# Nanobody mutations at a loop and helix of Halobacillus acylphosphatase

A phenylalanine that follows a proline in a loop is the most distinctive residue of this site on the target, an acylphosphatase from Halobacillus. The site also takes in a glycine-rich loop and the face of a nearby helix.

Target sequence: MPRKHLVFHGRVQGVGFRATAQSLAKQHSLTGWVKNKEDGTVELEAEGDDQALQSFYEEIKDGPSPFIKIETIDEQHYEDEKGHRKFKVLY

Starting nanobody (VHH) sequence: QLQLVESGGGLVQAGGSMRLSCAASGSISGYWMGWHRQAPGKQRELVAAISGSRTLYDDSVKGRFTISRDNTKNTVYLQMNSLKVEDTAVYYCARYPPFKPTPDYWGQGTQVTVSS

Every structure and outcome here came from computer prediction, and none was measured in an experiment. Numbering runs sequentially along each chain and follows no antibody scheme.

In the starting model, binder residues W32 (CDR1), L46 (framework), A49, L56 and D58 (CDR2) and Y96 (CDR3) gathered around target P66 and F67. Further along CDR3, F99 lay against the target helix at T20, S23 and L24 and also met P64, while binder P101 rested on target G63.

## Trial 1: P101S

P101S, in CDR3, left computed binding about level with the starting design. Proline had rested on target G63, whereas serine only grazed D62, G63, S65 and P66. The proline ring seemed dispensable, but the small hydroxyl side chain found no firm contact in its place. The start remained the running best.

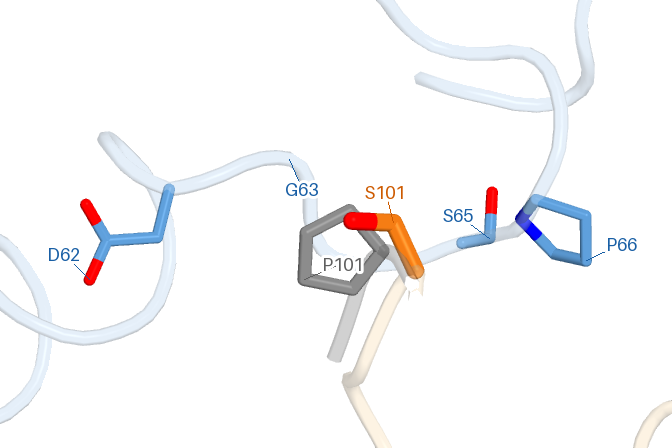
P101S beside target D62, G63, S65 and P66, with the old side chain in gray, the new one in orange and target residues in blue. Throughout, dashed lines are the polar contacts of just the one model drawn; the discussion ignores those that don't recur across predictions.

## Trial 2: L56V and P101E

The variant carrying L56V in CDR2 and P101E in CDR3 was predicted to bind worse and was dropped. Binder L56 had contacted target V15 and F67, and P101 had contacted G63, but the variant could not be placed reliably. Valine has less reach than leucine, and glutamate might be repelled by target D62, so either mutation could have been responsible.

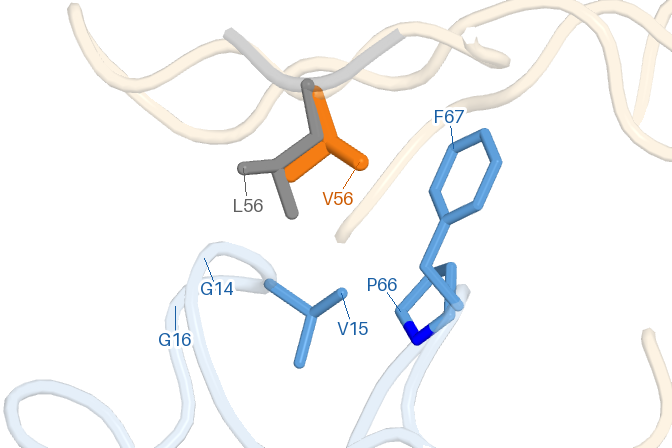
L56V, with the variant laid onto the earlier design's pose, near target G14, V15, G16, P66 and F67.

## Trial 3: R54S and P101Y

With R54S in CDR2 and P101Y in CDR3, computed binding went down, and neither was kept. Binder R54 had only brushed target G16 and A19, while P101 had sat against G63. A tyrosine might be too bulky so near the target backbone, but no trustworthy pose emerged to support that idea or separate the two effects.

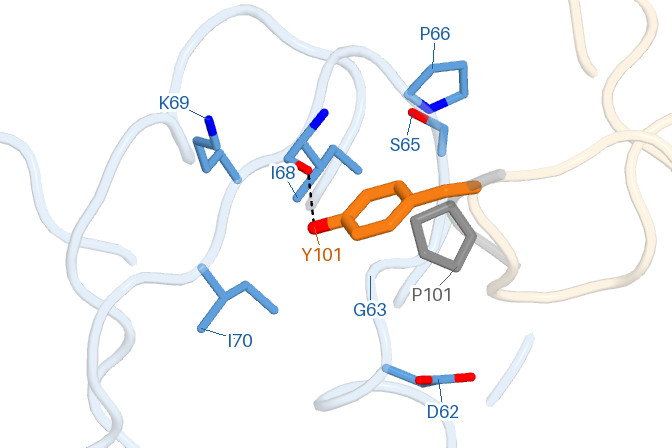
P101Y near target D62, G63, S65, P66 and I68 through I70.

## Trial 4: L56F and F99L

Pairing L56F in CDR2 with F99L in CDR3 lowered computed binding, so the start stayed in place. Binder L56 had lain against target V15 and F67, and F99 against T20, S23, L24 and P64. Where the replacements sat was uncertain. Both positions stayed hydrophobic, which suggested that size or shape mattered at one or both.

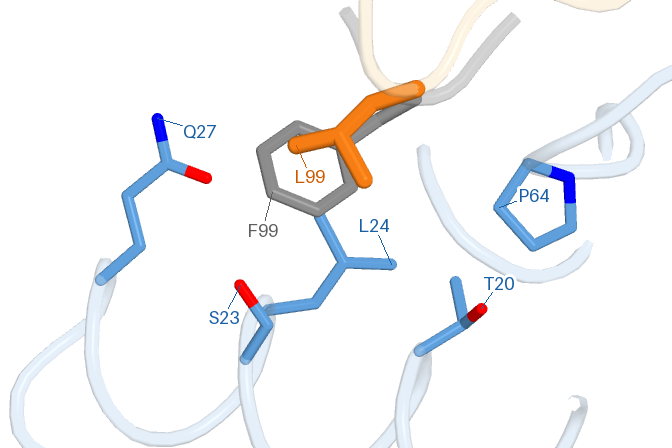
F99L with target T20, S23, L24, Q27 and P64.

## Trial 5: W32I and S51D

W32I in CDR1 together with S51D in CDR2 was predicted to bind better, and this variant became the running best. Tryptophan had touched target S65 and P66, whereas isoleucine touched P66 and F67. Binder S51 had lacked a steady partner, but D51 lay against target F67. Elsewhere, binder L46 lost contact with P66 and F67, and A49 lost P66.

The smaller, branched isoleucine may have let the target loop settle differently, with F67 closer to positions 32 and 51. Aspartate is an unusual partner for an aromatic ring, although the ring's slightly positive edge can tolerate a carboxylate. The gain belonged to the pair, since neither mutation was tried alone.

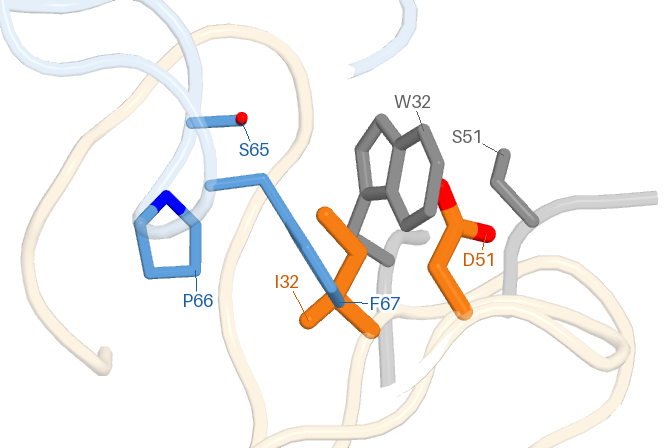
W32I and S51D around target S65, P66 and F67.

## Trial 6: P101N

P101N in CDR3 raised computed binding and was carried forward. Where proline had simply leaned on target G63, asparagine hydrogen-bonded to the backbone of D62 and G63 and made close contact with G63, S65 and P66.

Exposed backbone offers polar partners, and proline has no hydrogen bond to donate to them. Asparagine's amide probably had a suitable reach and geometry. Polarity alone seemed insufficient, because the shorter serine had made no clear difference, though that was in the starting design.

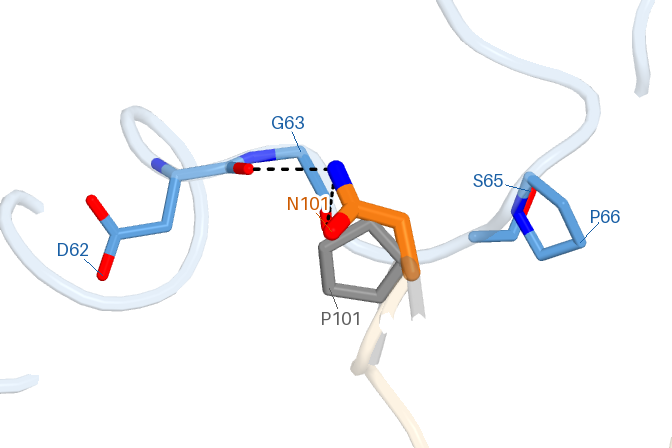
P101N alongside target D62, G63, S65 and P66.

## Trial 7: R54L and T55R

Computed binding went up with the adjacent CDR2 mutations R54L and T55R, and both joined the running best. By this stage, binder R54 had been touching target F67 and hydrogen-bonding to the backbone of V15. Leucine gave up that bond and nestled against both V15 and F67. Position 55 only skimmed F67, as either threonine or arginine.

A leucine plausibly suited this nonpolar patch better than a charged, flexible arginine, which is costly to pull out of water. The contacts pointed to position 54, but a contribution from T55R could not be excluded.

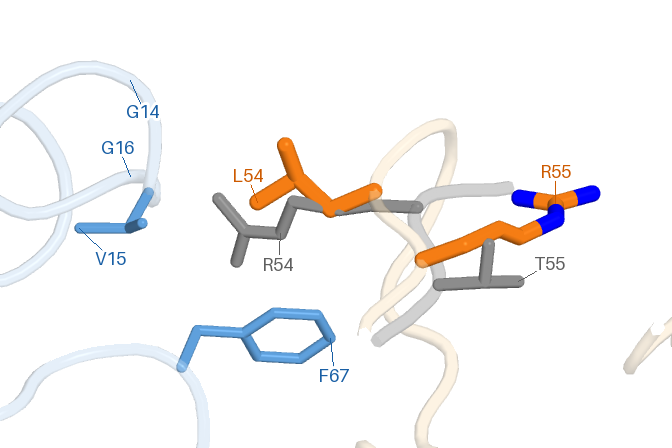
R54L and T55R next to target G14, V15, G16 and F67.

## Trial 8: Y96D

The CDR3 mutation Y96D gave a variant that was predicted to bind far worse, and it was discarded. Tyrosine had sat against target P66, while the aspartate variant had no dependable pose. Aromatic rings pair well with proline, so the likely cost was trading that broad surface for a short, charged group.

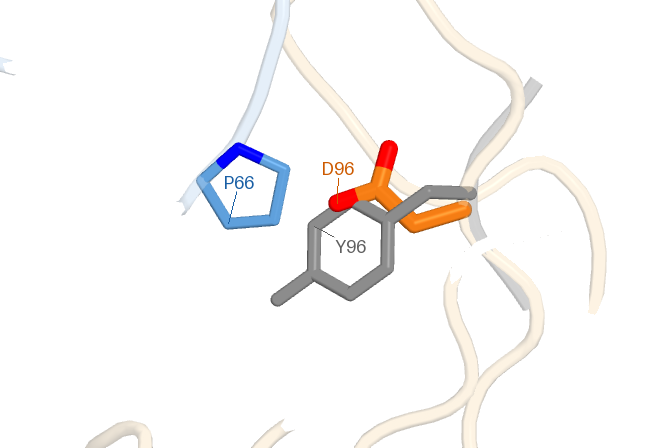
Y96D, with the variant laid onto the earlier design's pose, beside target P66.

## Trial 9: L54R and R55Y

L54R with R55Y, both in CDR2, brought computed binding down, leaving the running best unchanged. Arginine at 54 still met target V15 and F67, and tyrosine at 55 stayed at the fringe of F67, so the contacts did not explain the loss. The result fitted a preference for leucine at 54, though position 55 had again changed with it.

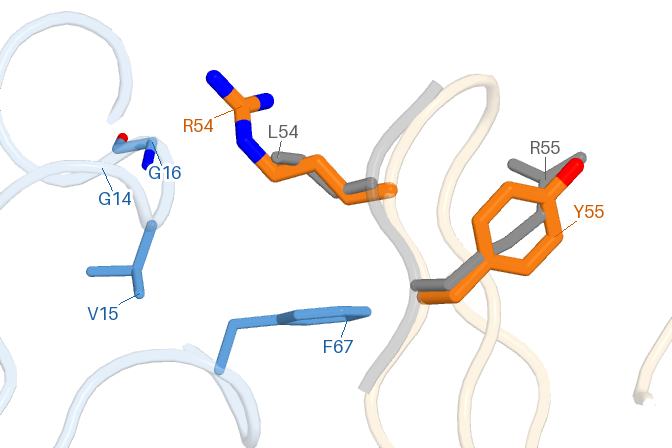
L54R and R55Y next to target G14, V15, G16 and F67.

## Trial 10: R55Y and F99D

When R55Y in CDR2 was combined with F99D in CDR3, computed binding fell sharply, and the pair was rejected. Position 55 kept its glancing contact with target F67. Binder F99 had covered target T20, S23 and L24, whereas aspartate touched T20 and L24 and hydrogen-bonded to S23 and Q27.

New hydrogen bonds need not improve an interface. These may have failed to repay the loss of the ring and the cost of stripping water from a carboxylate, although R55Y could have shared in the decline.

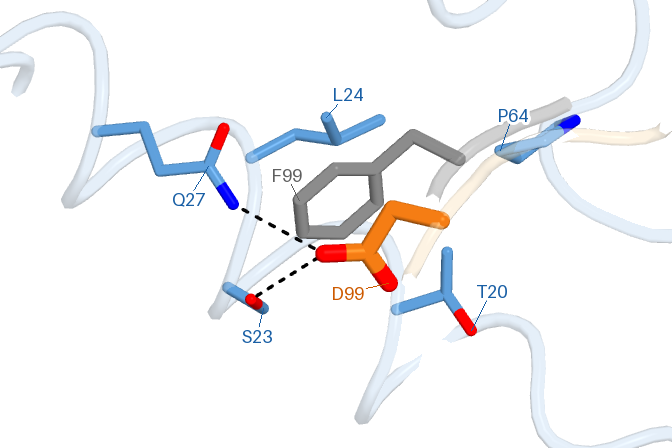
F99D with target T20, S23, L24, Q27 and P64.

## Trial 11: F99G

F99G on its own was predicted to bind far worse and was not kept. The CDR3 phenylalanine had spanned target T20, S23 and L24, but glycine made only faint contact with L24, G63 and P64. This single mutation isolated the importance of position 99. Removing the side chain probably uncovered the helix face, and glycine may also have loosened the binder loop.

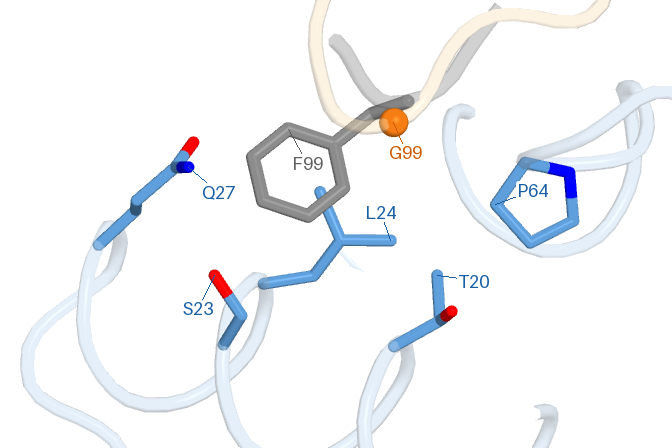
F99G with target T20, S23, L24, Q27 and P64.

## Trial 12: R55L and F99T

R55L in CDR2 plus F99T in CDR3 sent computed binding steeply down, so the running best stood. Leucine at 55 hardly reached target F67, much like arginine. Threonine at 99 retained target L24 but lost T20 and S23. It was probably too short to stand in for the ring, though its effect was not separated from that of R55L.

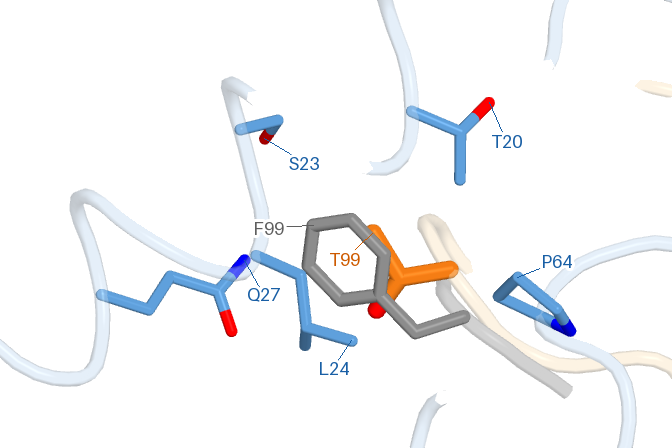
F99T with target T20, S23, L24, Q27 and P64.

## Trial 13: D51S and F99L

The design with D51S in CDR2 and F99L in CDR3 was predicted to bind worse and was set aside. Serine at 51 still contacted target F67, while leucine at 99 held S23 and L24 but lost T20. The decline was milder than in variants with aspartate, glycine or threonine at 99, suggesting that a sizeable hydrophobic group partly replaced phenylalanine. The share due to D51S remained unknown.

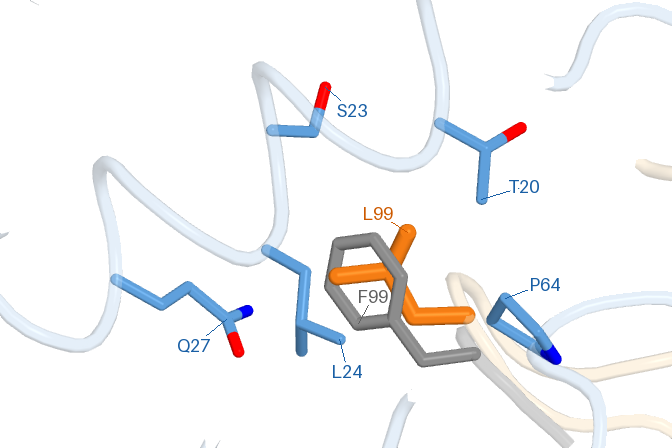
F99L with target T20, S23, L24, Q27 and P64.

## Trial 14: L54N and F99G

Computed binding dropped a long way with L54N in CDR2 and F99G in CDR3, and neither went forward. Binder L54 had covered target V15 and F67, and F99 had covered the helix, but the variant's placement was too uncertain to assign contacts. Because F99G alone had already caused a large loss, this trial said little about asparagine at 54.

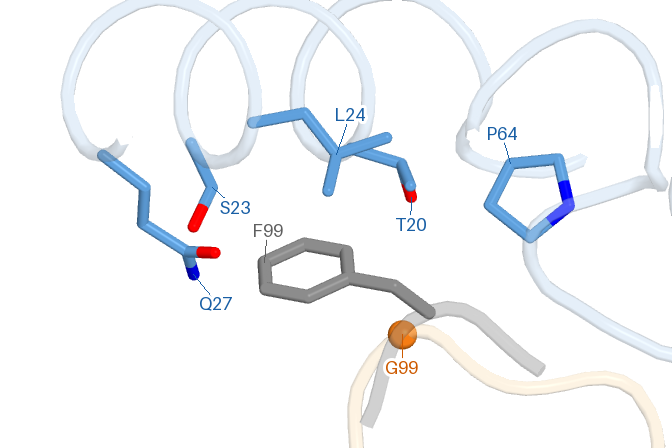
F99G near target T20, S23, L24, Q27 and P64.

## Trial 15: F99G and K100R

The CDR3 pair F99G and K100R was predicted to bind far worse than the running best and was dropped. Glycine lost the contacts with target T20, S23 and L24 and merely brushed P64. Binder K100 had lightly touched target G63 through P66, whereas R100 formed a hydrogen bond between its own backbone and that of P64. That bond evidently did not make up for the missing ring.

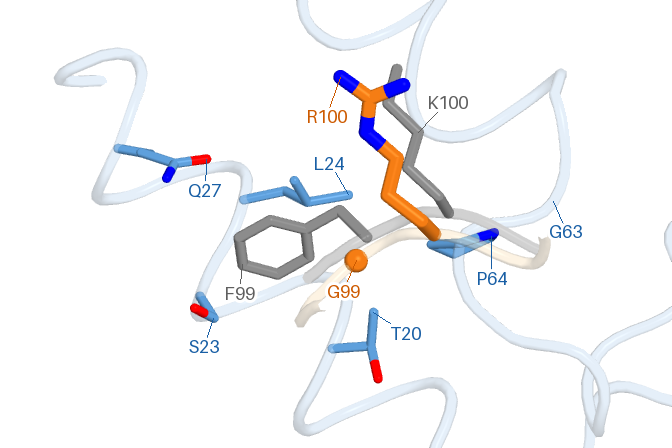
F99G and K100R with target T20, S23, L24, Q27, G63 and P64.

## Trial 16: K100N

K100N in CDR3 lowered computed binding, so lysine was retained. Its loose contacts with target G63, P64, S65 and P66 gave way to a main-chain hydrogen bond between N100 and target P64. The contacts did not account for the decline. Lysine's charge or its influence on loop shape might have mattered.

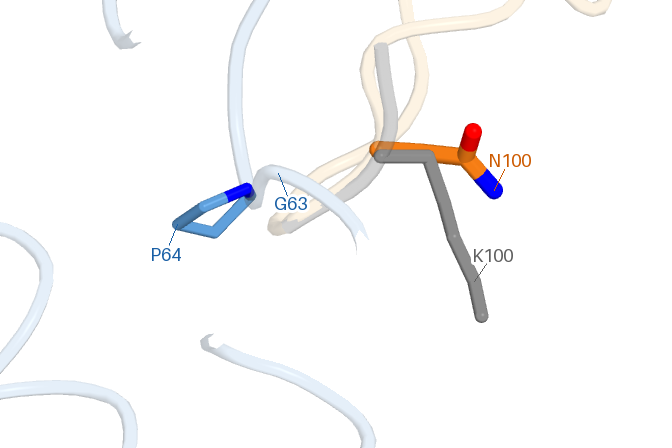
K100N beside target G63 and P64.

## Trial 17: Y96F

With Y96F in CDR3, computed binding was essentially unchanged, and the running best kept its tyrosine. Phenylalanine lay against target P66 just as tyrosine had. Taken with Y96D, this suggested that the ring did the work and the hydroxyl added little.

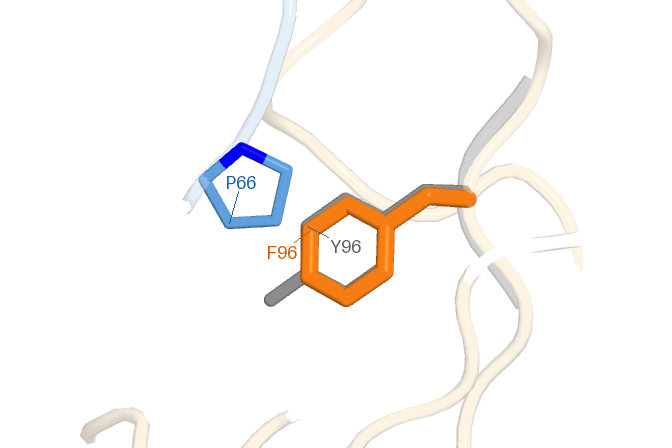
Y96F beside target P66.

## The overall best and what this target wants

The best design was the one from trial 7, carrying W32I, S51D, R54L, T55R and P101N. It was predicted to bind far better than the start, and its interface was modelled with confidence.

Final nanobody sequence: QLQLVESGGGLVQAGGSMRLSCAASGSISGYIMGWHRQAPGKQRELVAAIDGSLRLYDDSVKGRFTISRDNTKNTVYLQMNSLKVEDTAVYYCARYPPFKNTPDYWGQGTQVTVSS

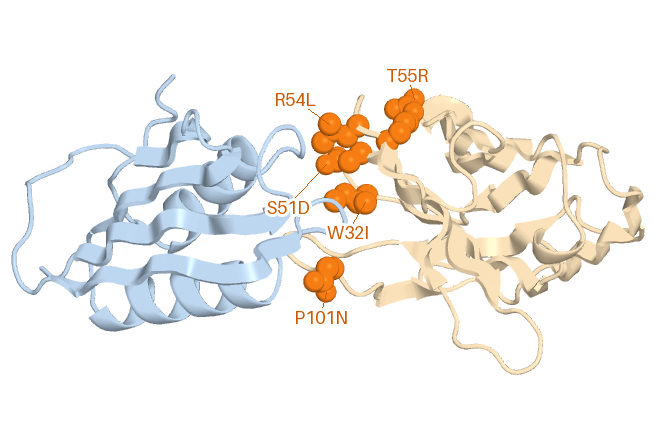
The whole final complex, with the target in pale blue, the binder in pale orange and the side chains that differ from the start as orange spheres.

The predictions favored a mostly nonpolar cradle for target F67, built from binder I32, A49, D51, L54 and L56, with I32 also reaching P66 and L54 reaching V15. I32 and D51 were supported as a pair, as were L54 and the peripheral R55.

In CDR3, they favored an aromatic ring at 96 against target P66, either tyrosine or phenylalanine, and a phenylalanine at 99 across target T20, S23 and L24. Lysine was preferred to asparagine at 100. At 101, asparagine did best, hydrogen-bonding to the backbone of target D62 and G63.

The clearest things to avoid were aspartate at 96 and small or polar residues at 99. Variants with leucine at 99, valine or phenylalanine at 56, or glutamate or tyrosine at 101 were also predicted to bind worse, though each carried a second mutation. Added hydrogen bonds accompanied a predicted gain at 101, where both CDR3 rings stayed in place, but never rescued a design that had lost F99.